# Reshaping a minibinder for Hcp

The target is Hcp, the type VI secretion system tube protein, from Micrococcales: MAIQGFLKIPGIPGASVREGHEDEIEFHGIEFGMAAAQAPGGSGVGAARVGRVTLEPIRVVKHYDVSSPALKQVLYRGEHVREAVFAMTRTVDGDTADYLVVTLTDASVIGYDLRSAPEPDLLEESITFTYRAVTFVYDGTHEVELEGRRAR

The starting binder has 75 residues: DDEDEEILRFLRDMMGPEIFPLFRRSFQRLIEQGNAEQARFLLDIYIDQIDDEDEAERYSERADRFVERALRRRQ

The two are predicted to dock like this:
């Protein structure tokens, strides 16, 4: 499932020259999920508690670029990412527009994997983000925000 | 010790077998760097997902001790 996406993290420039997404981090894959499951008496968090959905980390797939050293530093130092904005785009009749925008609040990078791409001279990496809250906005108007139970 | 294993089991069950190793490596790295604030932040992300308020508070107290013990062991 290949898409053209742009990730904006203040202070971490990418290589994008796309109008509206200049200097953002380009990505071509994104994966996230939410699952609700019957909890057999509250024994496990992978089997979410009754009526509760587990917020799974988000994984992105991109080619190695100018942002990659900084993203590795974020992982290594555990830097707090106050906001990370993932814009998924689609092209219709030559016009490209954002159709899904995912915003992470209070995020951290917890995973980084580097591998050779099928094409020569390309490196592919995947980056895993965990977060306190996430907002999904479809087509600029349909919004849902999901967050963990209140932290005091 | 037994408390540490209990919180690790809780986190493993919450995150699943694919994500838990990533968390564990990140947490340990932050501990080795002496970065208690960020290590605790990682735990809070998951503790905040506990629906029951009393259970969340119990794990929050355990998380404090867990970080403190981990920091002592890093020497």
């Amino acid at each position: 499932m290949a898409i053209q996406g742009f990730l904006k993290i203040p202070g971490i420039p990418g290589a994008s020259v796309r109008e509206g997404h200049e200097d953002e981090i380009e990505f071509h894959g994104i994966e996230f999920g939410m699952a609700a499951a019957q909890a057999p008496g509250g024994s496990g968090v992978g089997a979410a508690r009754v009526g509760r959905v587990t917020l799974e980390p988000i994984r992105v797939v991109k080619h190695y670029d100018v942002s990659s050293p900084a993203l590795k530093q974020v992982l290594y130092r555990g830097e707090h990412v106050r906001e990370a904005v993932f814009a998924m785009t689609r092209t219709v009749d030559g016009d490209t527009a954002d159709y899904l925008v995912v915003t992470l609040t209070d995020a951290s990078v917890i995973g980084y994997d580097l591998r050779s791409a099928p094409e020569p001279d390309l490196l592919e990496e995947s980056i895993t983000f965990t977060y306190r809250a996430v907002t999904f906005v479809y087509d600029g108007t349909h919004e849902v925000e999901l967050e963990g139970r209140r932290a005091r | 010790d037994d408390e540490d294993e209990e919180i690790l089991r809780f986190l493993r069950d919450m995150m699943g077998p694919e994500i838990f190793p990533l968390f564990r490596r990140s947490f340990q790295r932050l501990i080795e760097q002496g970065n208690a604030e960020q290590a605790r932040f990682l735990l809070d992300i998951y503790i905040d997902q506990i629906d029951d308020e009393d259970e969340a508070e119990r794990y929050s107290e355990r998380a404090d001790r867990f970080v403190e013990r981990a920091l002592r062991r890093r020497q």

The site spans Hcp strands, a helix end at Leu75–Arg77, and nearby loops. The binder meets it mainly through helices 2 and 3. All structures and effects described here come from a computational model and remain unverified by experiment.

Each mutant is built from and compared with the reference, the best design so far. Swapped residues always belong to the binder, and the partners they touch belong to Hcp.

## Gln49→Arg

Gln49, in helix 3, hydrogen-bonds to the Leu55 backbone. What does a longer, positively charged side chain do here?

Prediction: Computed affinity rises, and this mutant becomes the reference. Arginine keeps that bond, adds one to the Tyr131 backbone and rests against Gly148. Its reach probably lets it bridge the strands, outweighing a lost salt bridge between binder Asp48 and Hcp Arg132.

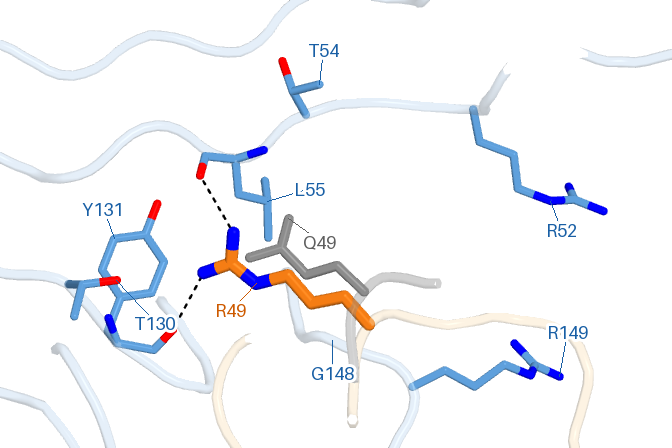
Gln49→Arg near Hcp Leu55, Tyr131 and Gly148, with the old side chain gray, the new one orange and target residues blue. These views use one predicted model apiece and draw its polar contacts as dashes; the discussion ignores those that don't recur across predictions.

## Arg49→Pro

Binder Arg49 now links the Leu55 and Tyr131 backbones. How does proline compare?

Prediction: The mutant is expected to bind far more weakly, with no reliable placement on Hcp. Proline cannot donate hydrogen bonds and may also distort helix 3.

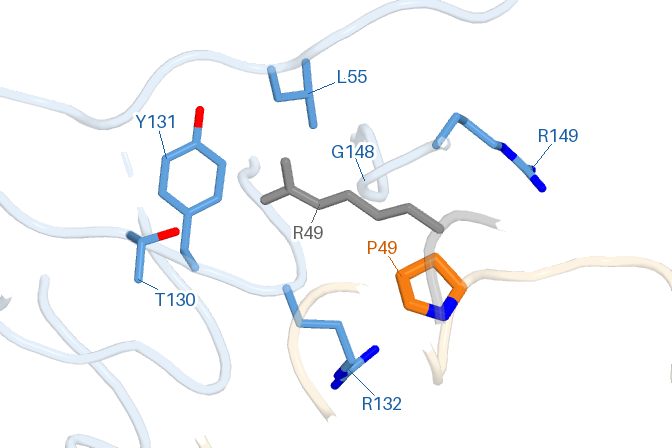
Arg49→Pro near Hcp Leu55 and Tyr131.

## Asp48→Val and Asp51→Asn

Asp48, in helix 3, pairs its backbone with those of Arg149 and Arg150. Loop residue Asp51 grazes Hcp Arg49, Arg52 and Arg149. What happens without these two acids?

Prediction: Modelled affinity falls. Valine retains the backbone bonds and asparagine gains bonds to Hcp Arg49 and Val50, so contacts do not explain the loss. Negative charge may suit this arginine-rich patch.

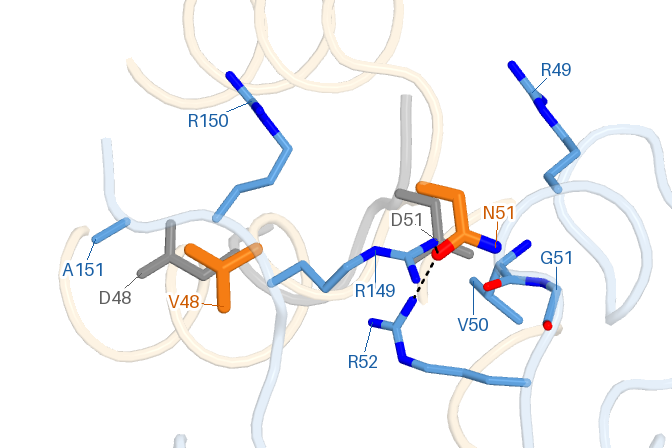
Asp48→Val and Asp51→Asn near Hcp Arg49, Val50, Arg149 and Arg150.

## Phe10→Val and Gln38→His

Phe10, in helix 1, has no lasting contact, while Gln38, in helix 3, brushes Arg77–His80. What follows from removing one ring and adding another?

Prediction: The mutant is predicted to bind much more tightly and becomes the reference. Histidine hydrogen-bonds to Ser108 and the Gly78 backbone and nestles against Gly78 and Glu79. Binder Asn35 gains a bond to the Arg77 backbone, while valine only skims Hcp Arg49. Histidine's polar ring seems the likelier cause, though neither swap is tested alone.

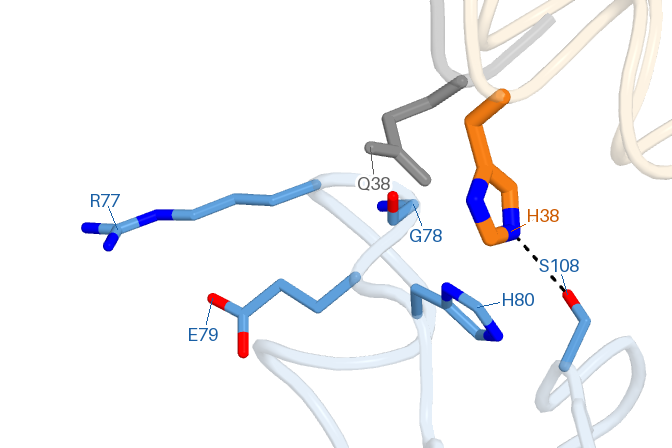
Gln38→His near Hcp Gly78, Glu79 and Ser108.

## Ser26→Asn and Ser60→Arg

Ser26, in helix 2, hydrogen-bonds to the Ile110 backbone. Ser60, in helix 4, has no regular partner. How do larger side chains fare?

Prediction: Computed affinity rises, and both swaps join the reference. Asparagine keeps the bond and also packs against Ile110, while arginine lightly touches Arg150. A snugger fit at position 26 may offset losses elsewhere, including binder Glu53's salt bridge to Arg149, but the credit cannot be divided.

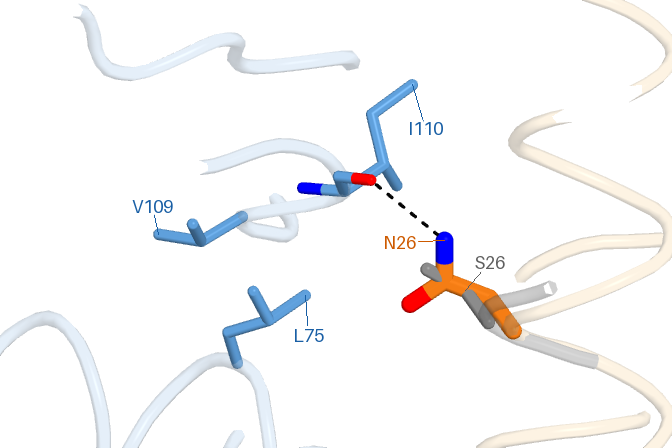
Ser26→Asn near Hcp Val109 and Ile110.

## Asn35→Lys and Ile50→Tyr

Both residues lie in loops: Asn35 bonds to the Arg77 backbone, and Ile50 grazes Arg52 and Arg149. What do lysine and tyrosine bring?

Prediction: The pair is predicted to be strongly deleterious, leaving the binding arrangement uncertain. Lysine may lose the bond and repel Hcp Arg77, or tyrosine may crowd its loop.

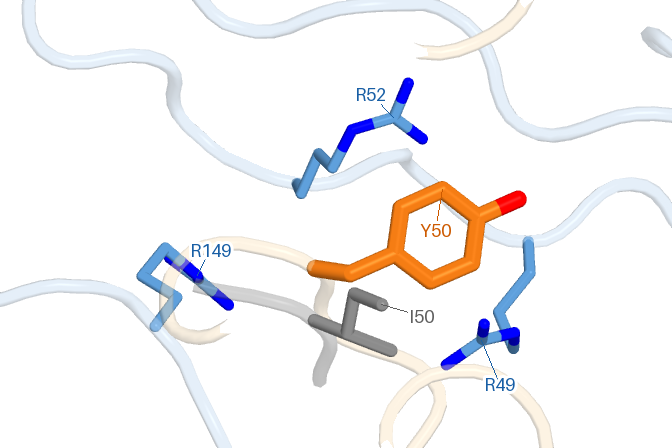
Ile50→Tyr near Hcp Arg49, Arg52 and Arg149.

## Leu30→Gln

Leu30, in helix 2, makes only faint contact with Arg77 and Gly78. What if it becomes polar?

Prediction: Modelled affinity falls sharply. Glutamine bonds to the Tyr76 and Gly78 backbones, but binder Arg29 loses its bonds to Leu75 and Tyr76, and binder His38 no longer packs against Glu79. The new bonds apparently come at the expense of a better arrangement.

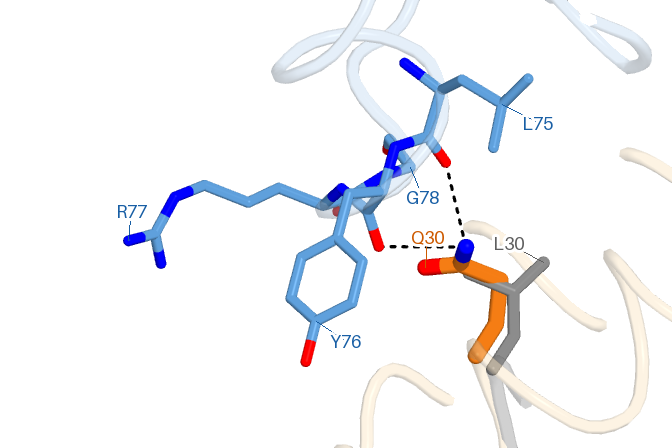
Leu30→Gln near Hcp Tyr76 and Gly78.

## Ile19→Met and Phe41→Gln

Ile19, in helix 2, leans on Pro57. Phe41, in helix 3, covers His80 and Asp106–Ser108. How do more flexible side chains compare?

Prediction: Much weaker binding is expected, and no dependable complex emerges. Losing the broad aromatic surface is a plausible cause, although methionine may contribute.

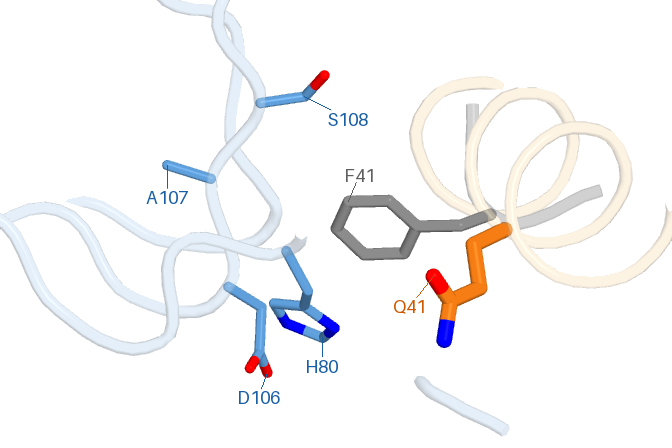
Phe41→Gln, overlaid on the reference pose, near Hcp His80 and Asp106–Ser108.

## Met14→Val and Met15→Ala

In helix 1, Met14 skims Arg52 and Thr54, while Met15 has no persistent contact. What does shortening both do?

Prediction: The swaps are predicted to be about neutral, and the reference stays. Valine keeps the light contacts and alanine grazes Thr54. Some packing shifts elsewhere, but these peripheral methionines seem to contribute little.

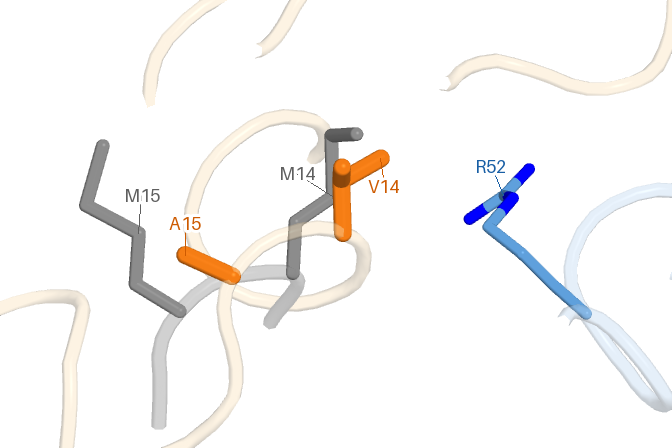
Met14→Val and Met15→Ala near Hcp Arg52.

## Gln33→Leu

Gln33, in helix 2, hydrogen-bonds to the Tyr76 backbone. Does a hydrophobic side chain suit this spot?

Prediction: Computed affinity falls steeply, and the binder's position becomes unclear. Leucine's side chain cannot hydrogen-bond, so this single swap suggests that the amide is an important anchor.

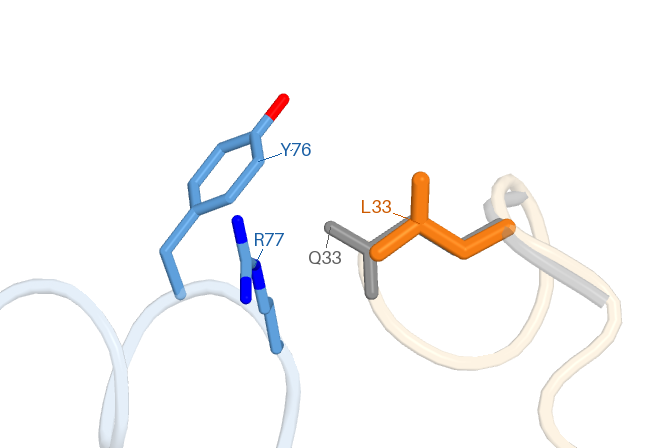
Gln33→Leu, overlaid on the reference pose, near Hcp Tyr76 and Arg77.

## His38→Tyr and Asp51→Ala

His38 bonds to Gly78 and Ser108, and Asp51 now forms a salt bridge and a hydrogen bond with Arg149. What comes of enlarging one and trimming the other?

Prediction: The mutant is modelled as binding far more weakly, without a trustworthy docking position. Tyrosine may be too long for histidine's niche, and alanine cannot form the salt bridge. Either could be responsible.

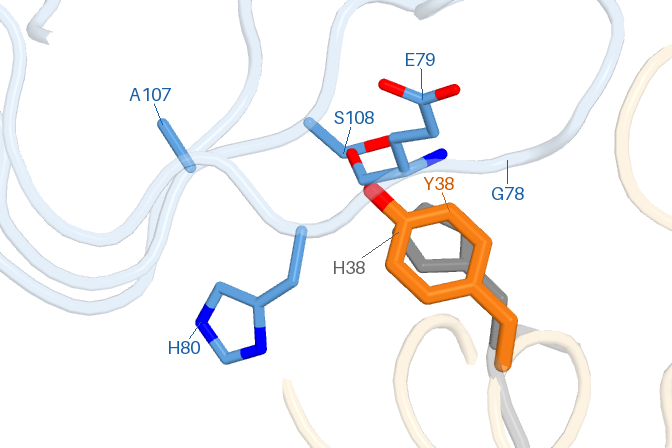
His38→Tyr, overlaid on the reference pose, near Hcp Gly78 and Ser108.

## Gln33→Arg and Asp48→Val

Gln33 bonds to the Tyr76 backbone, while Asp48 pairs backbone to backbone with Arg149. How does a shift toward positive charge play out?

Prediction: Expected affinity drops greatly, with no well-defined complex. Arginine can donate hydrogen bonds but may overshoot the site or repel Hcp Arg77. Asp48→Val, also present in an earlier setback, could share the blame.

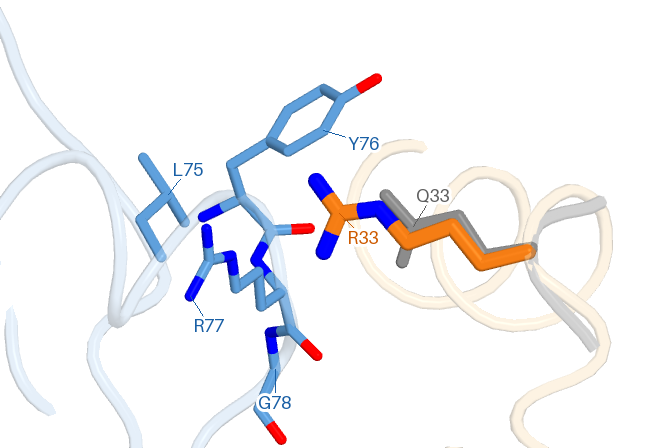
Gln33→Arg, overlaid on the reference pose, near Hcp Tyr76 and Arg77.

## Ile19→Met and His38→Gln

Ile19 rests on Pro57, and His38 links Gly78 with Ser108. What if methionine accompanies a return to the original glutamine?

Prediction: The combination is predicted to be highly deleterious. Methionine touches Pro57 and Ile110, but glutamine merely packs against Gly78, and binder Asn35 loses its Arg77 bond. This supports a role for histidine's hydrogen bonds without isolating it.

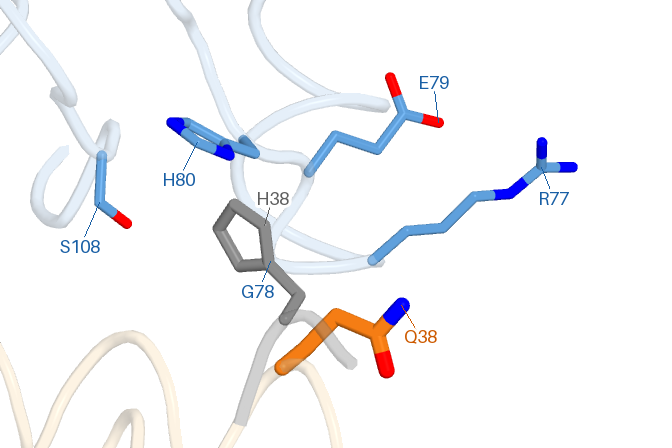
His38→Gln near Hcp Gly78, Glu79 and Ser108.

## Asn26→Ala and Leu30→Ala

Asn26 bonds to and packs against Ile110, while Leu30 brushes Arg77 and Gly78. What does helix-favoring alanine do at both positions?

Prediction: Computed binding is much weaker. Ala26 keeps the packing without the bond, and Ala30 has no stable contact. Binder Arg29 loses its bonds to Leu75 and Tyr76, as with Leu30→Gln, hinting that leucine helps position this neighbor.

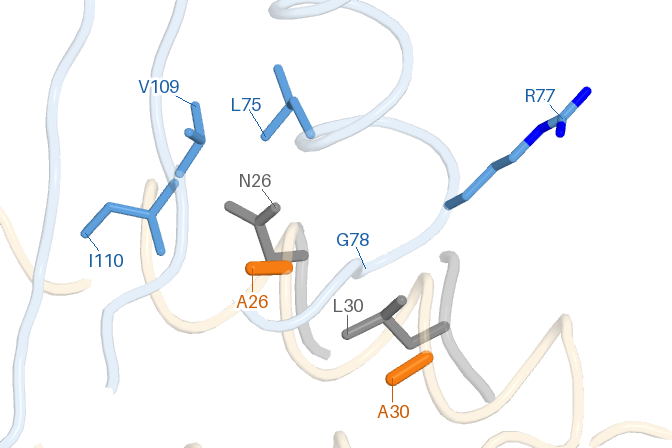
Asn26→Ala and Leu30→Ala near Hcp Arg77, Gly78 and Ile110.

## Arg49→Ile and Glu53→Tyr

Binder Arg49 ties together the Leu55 and Tyr131 backbones, and Glu53, in helix 4, lies against Arg149. How do more hydrophobic residues fare?

Prediction: Modelled affinity falls a long way, and no convincing placement is found. Isoleucine, like proline, lacks arginine's hydrogen-bond donors, which may explain the loss, though tyrosine's share is unknown.

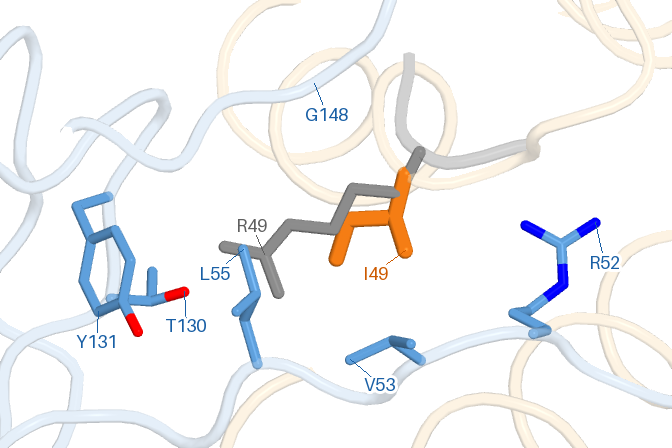
Arg49→Ile, overlaid on the reference pose, near Hcp Leu55 and Tyr131.

## Asn26→Ala and Gln33→Met

These two amides bond to the Ile110 and Tyr76 backbones, respectively. What happens when both become nonpolar?

Prediction: The mutant is predicted to bind far more weakly. Alanine packs against Ile110 and methionine against Tyr76 and Arg77, but both bonds vanish and helix 3 loses some contacts. Packing appears a poor substitute for these hydrogen bonds.

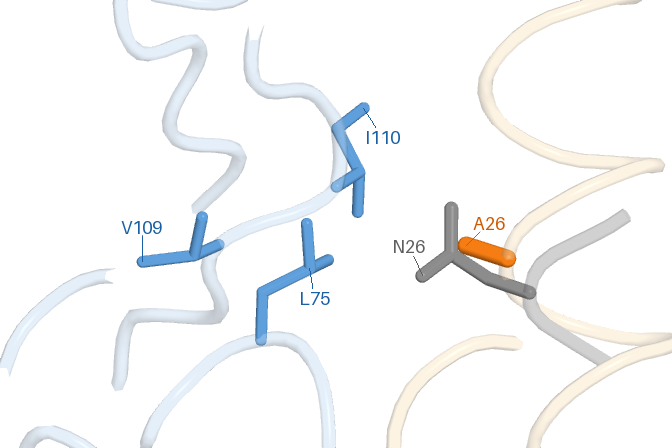
Asn26→Ala near Hcp Val109 and Ile110.

## What Hcp wants from a binder

The best design carries Phe10→Val, Ser26→Asn, Gln38→His, Gln49→Arg and Ser60→Arg, and is predicted to bind much more tightly than the start.

Its sequence is: DDEDEEILRVLRDMMGPEIFPLFRRNFQRLIEQGNAEHARFLLDIYIDRIDDEDEAERYRERADRFVERALRRRQ

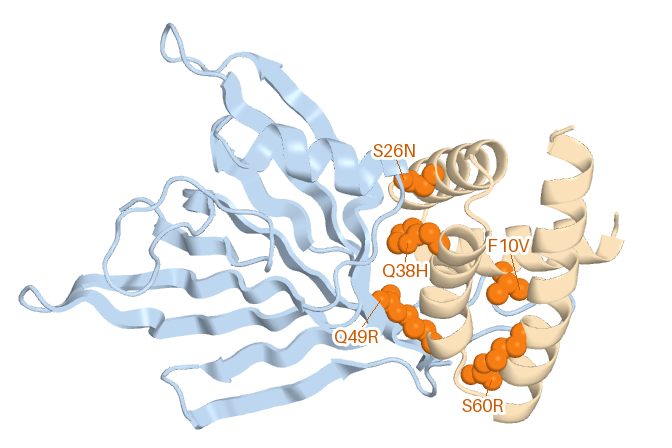
The final complex, with Hcp pale blue, the binder pale orange and changed side chains as orange spheres.

The predictions favor polar side chains that reach Hcp's exposed backbone. Binder Arg49 bridges Leu55 and Tyr131, and binder Gln33 holds Tyr76; single swaps support both. Paired swaps and contacts also point to binder Asn26 at Ile110, Arg29 at Leu75 and Tyr76, Asn35 at Arg77, and a compact His38 between Gly78 and Ser108.

Around these anchors, the predictions favor keeping the binder's aromatic Phe41, hydrophobic Ile19 and Leu30, and acids at positions 48 and 51 beside Hcp's arginines. They argue against nonpolar replacements for the anchors, proline at position 49, and new hydrogen bonds that displace those of a neighbor.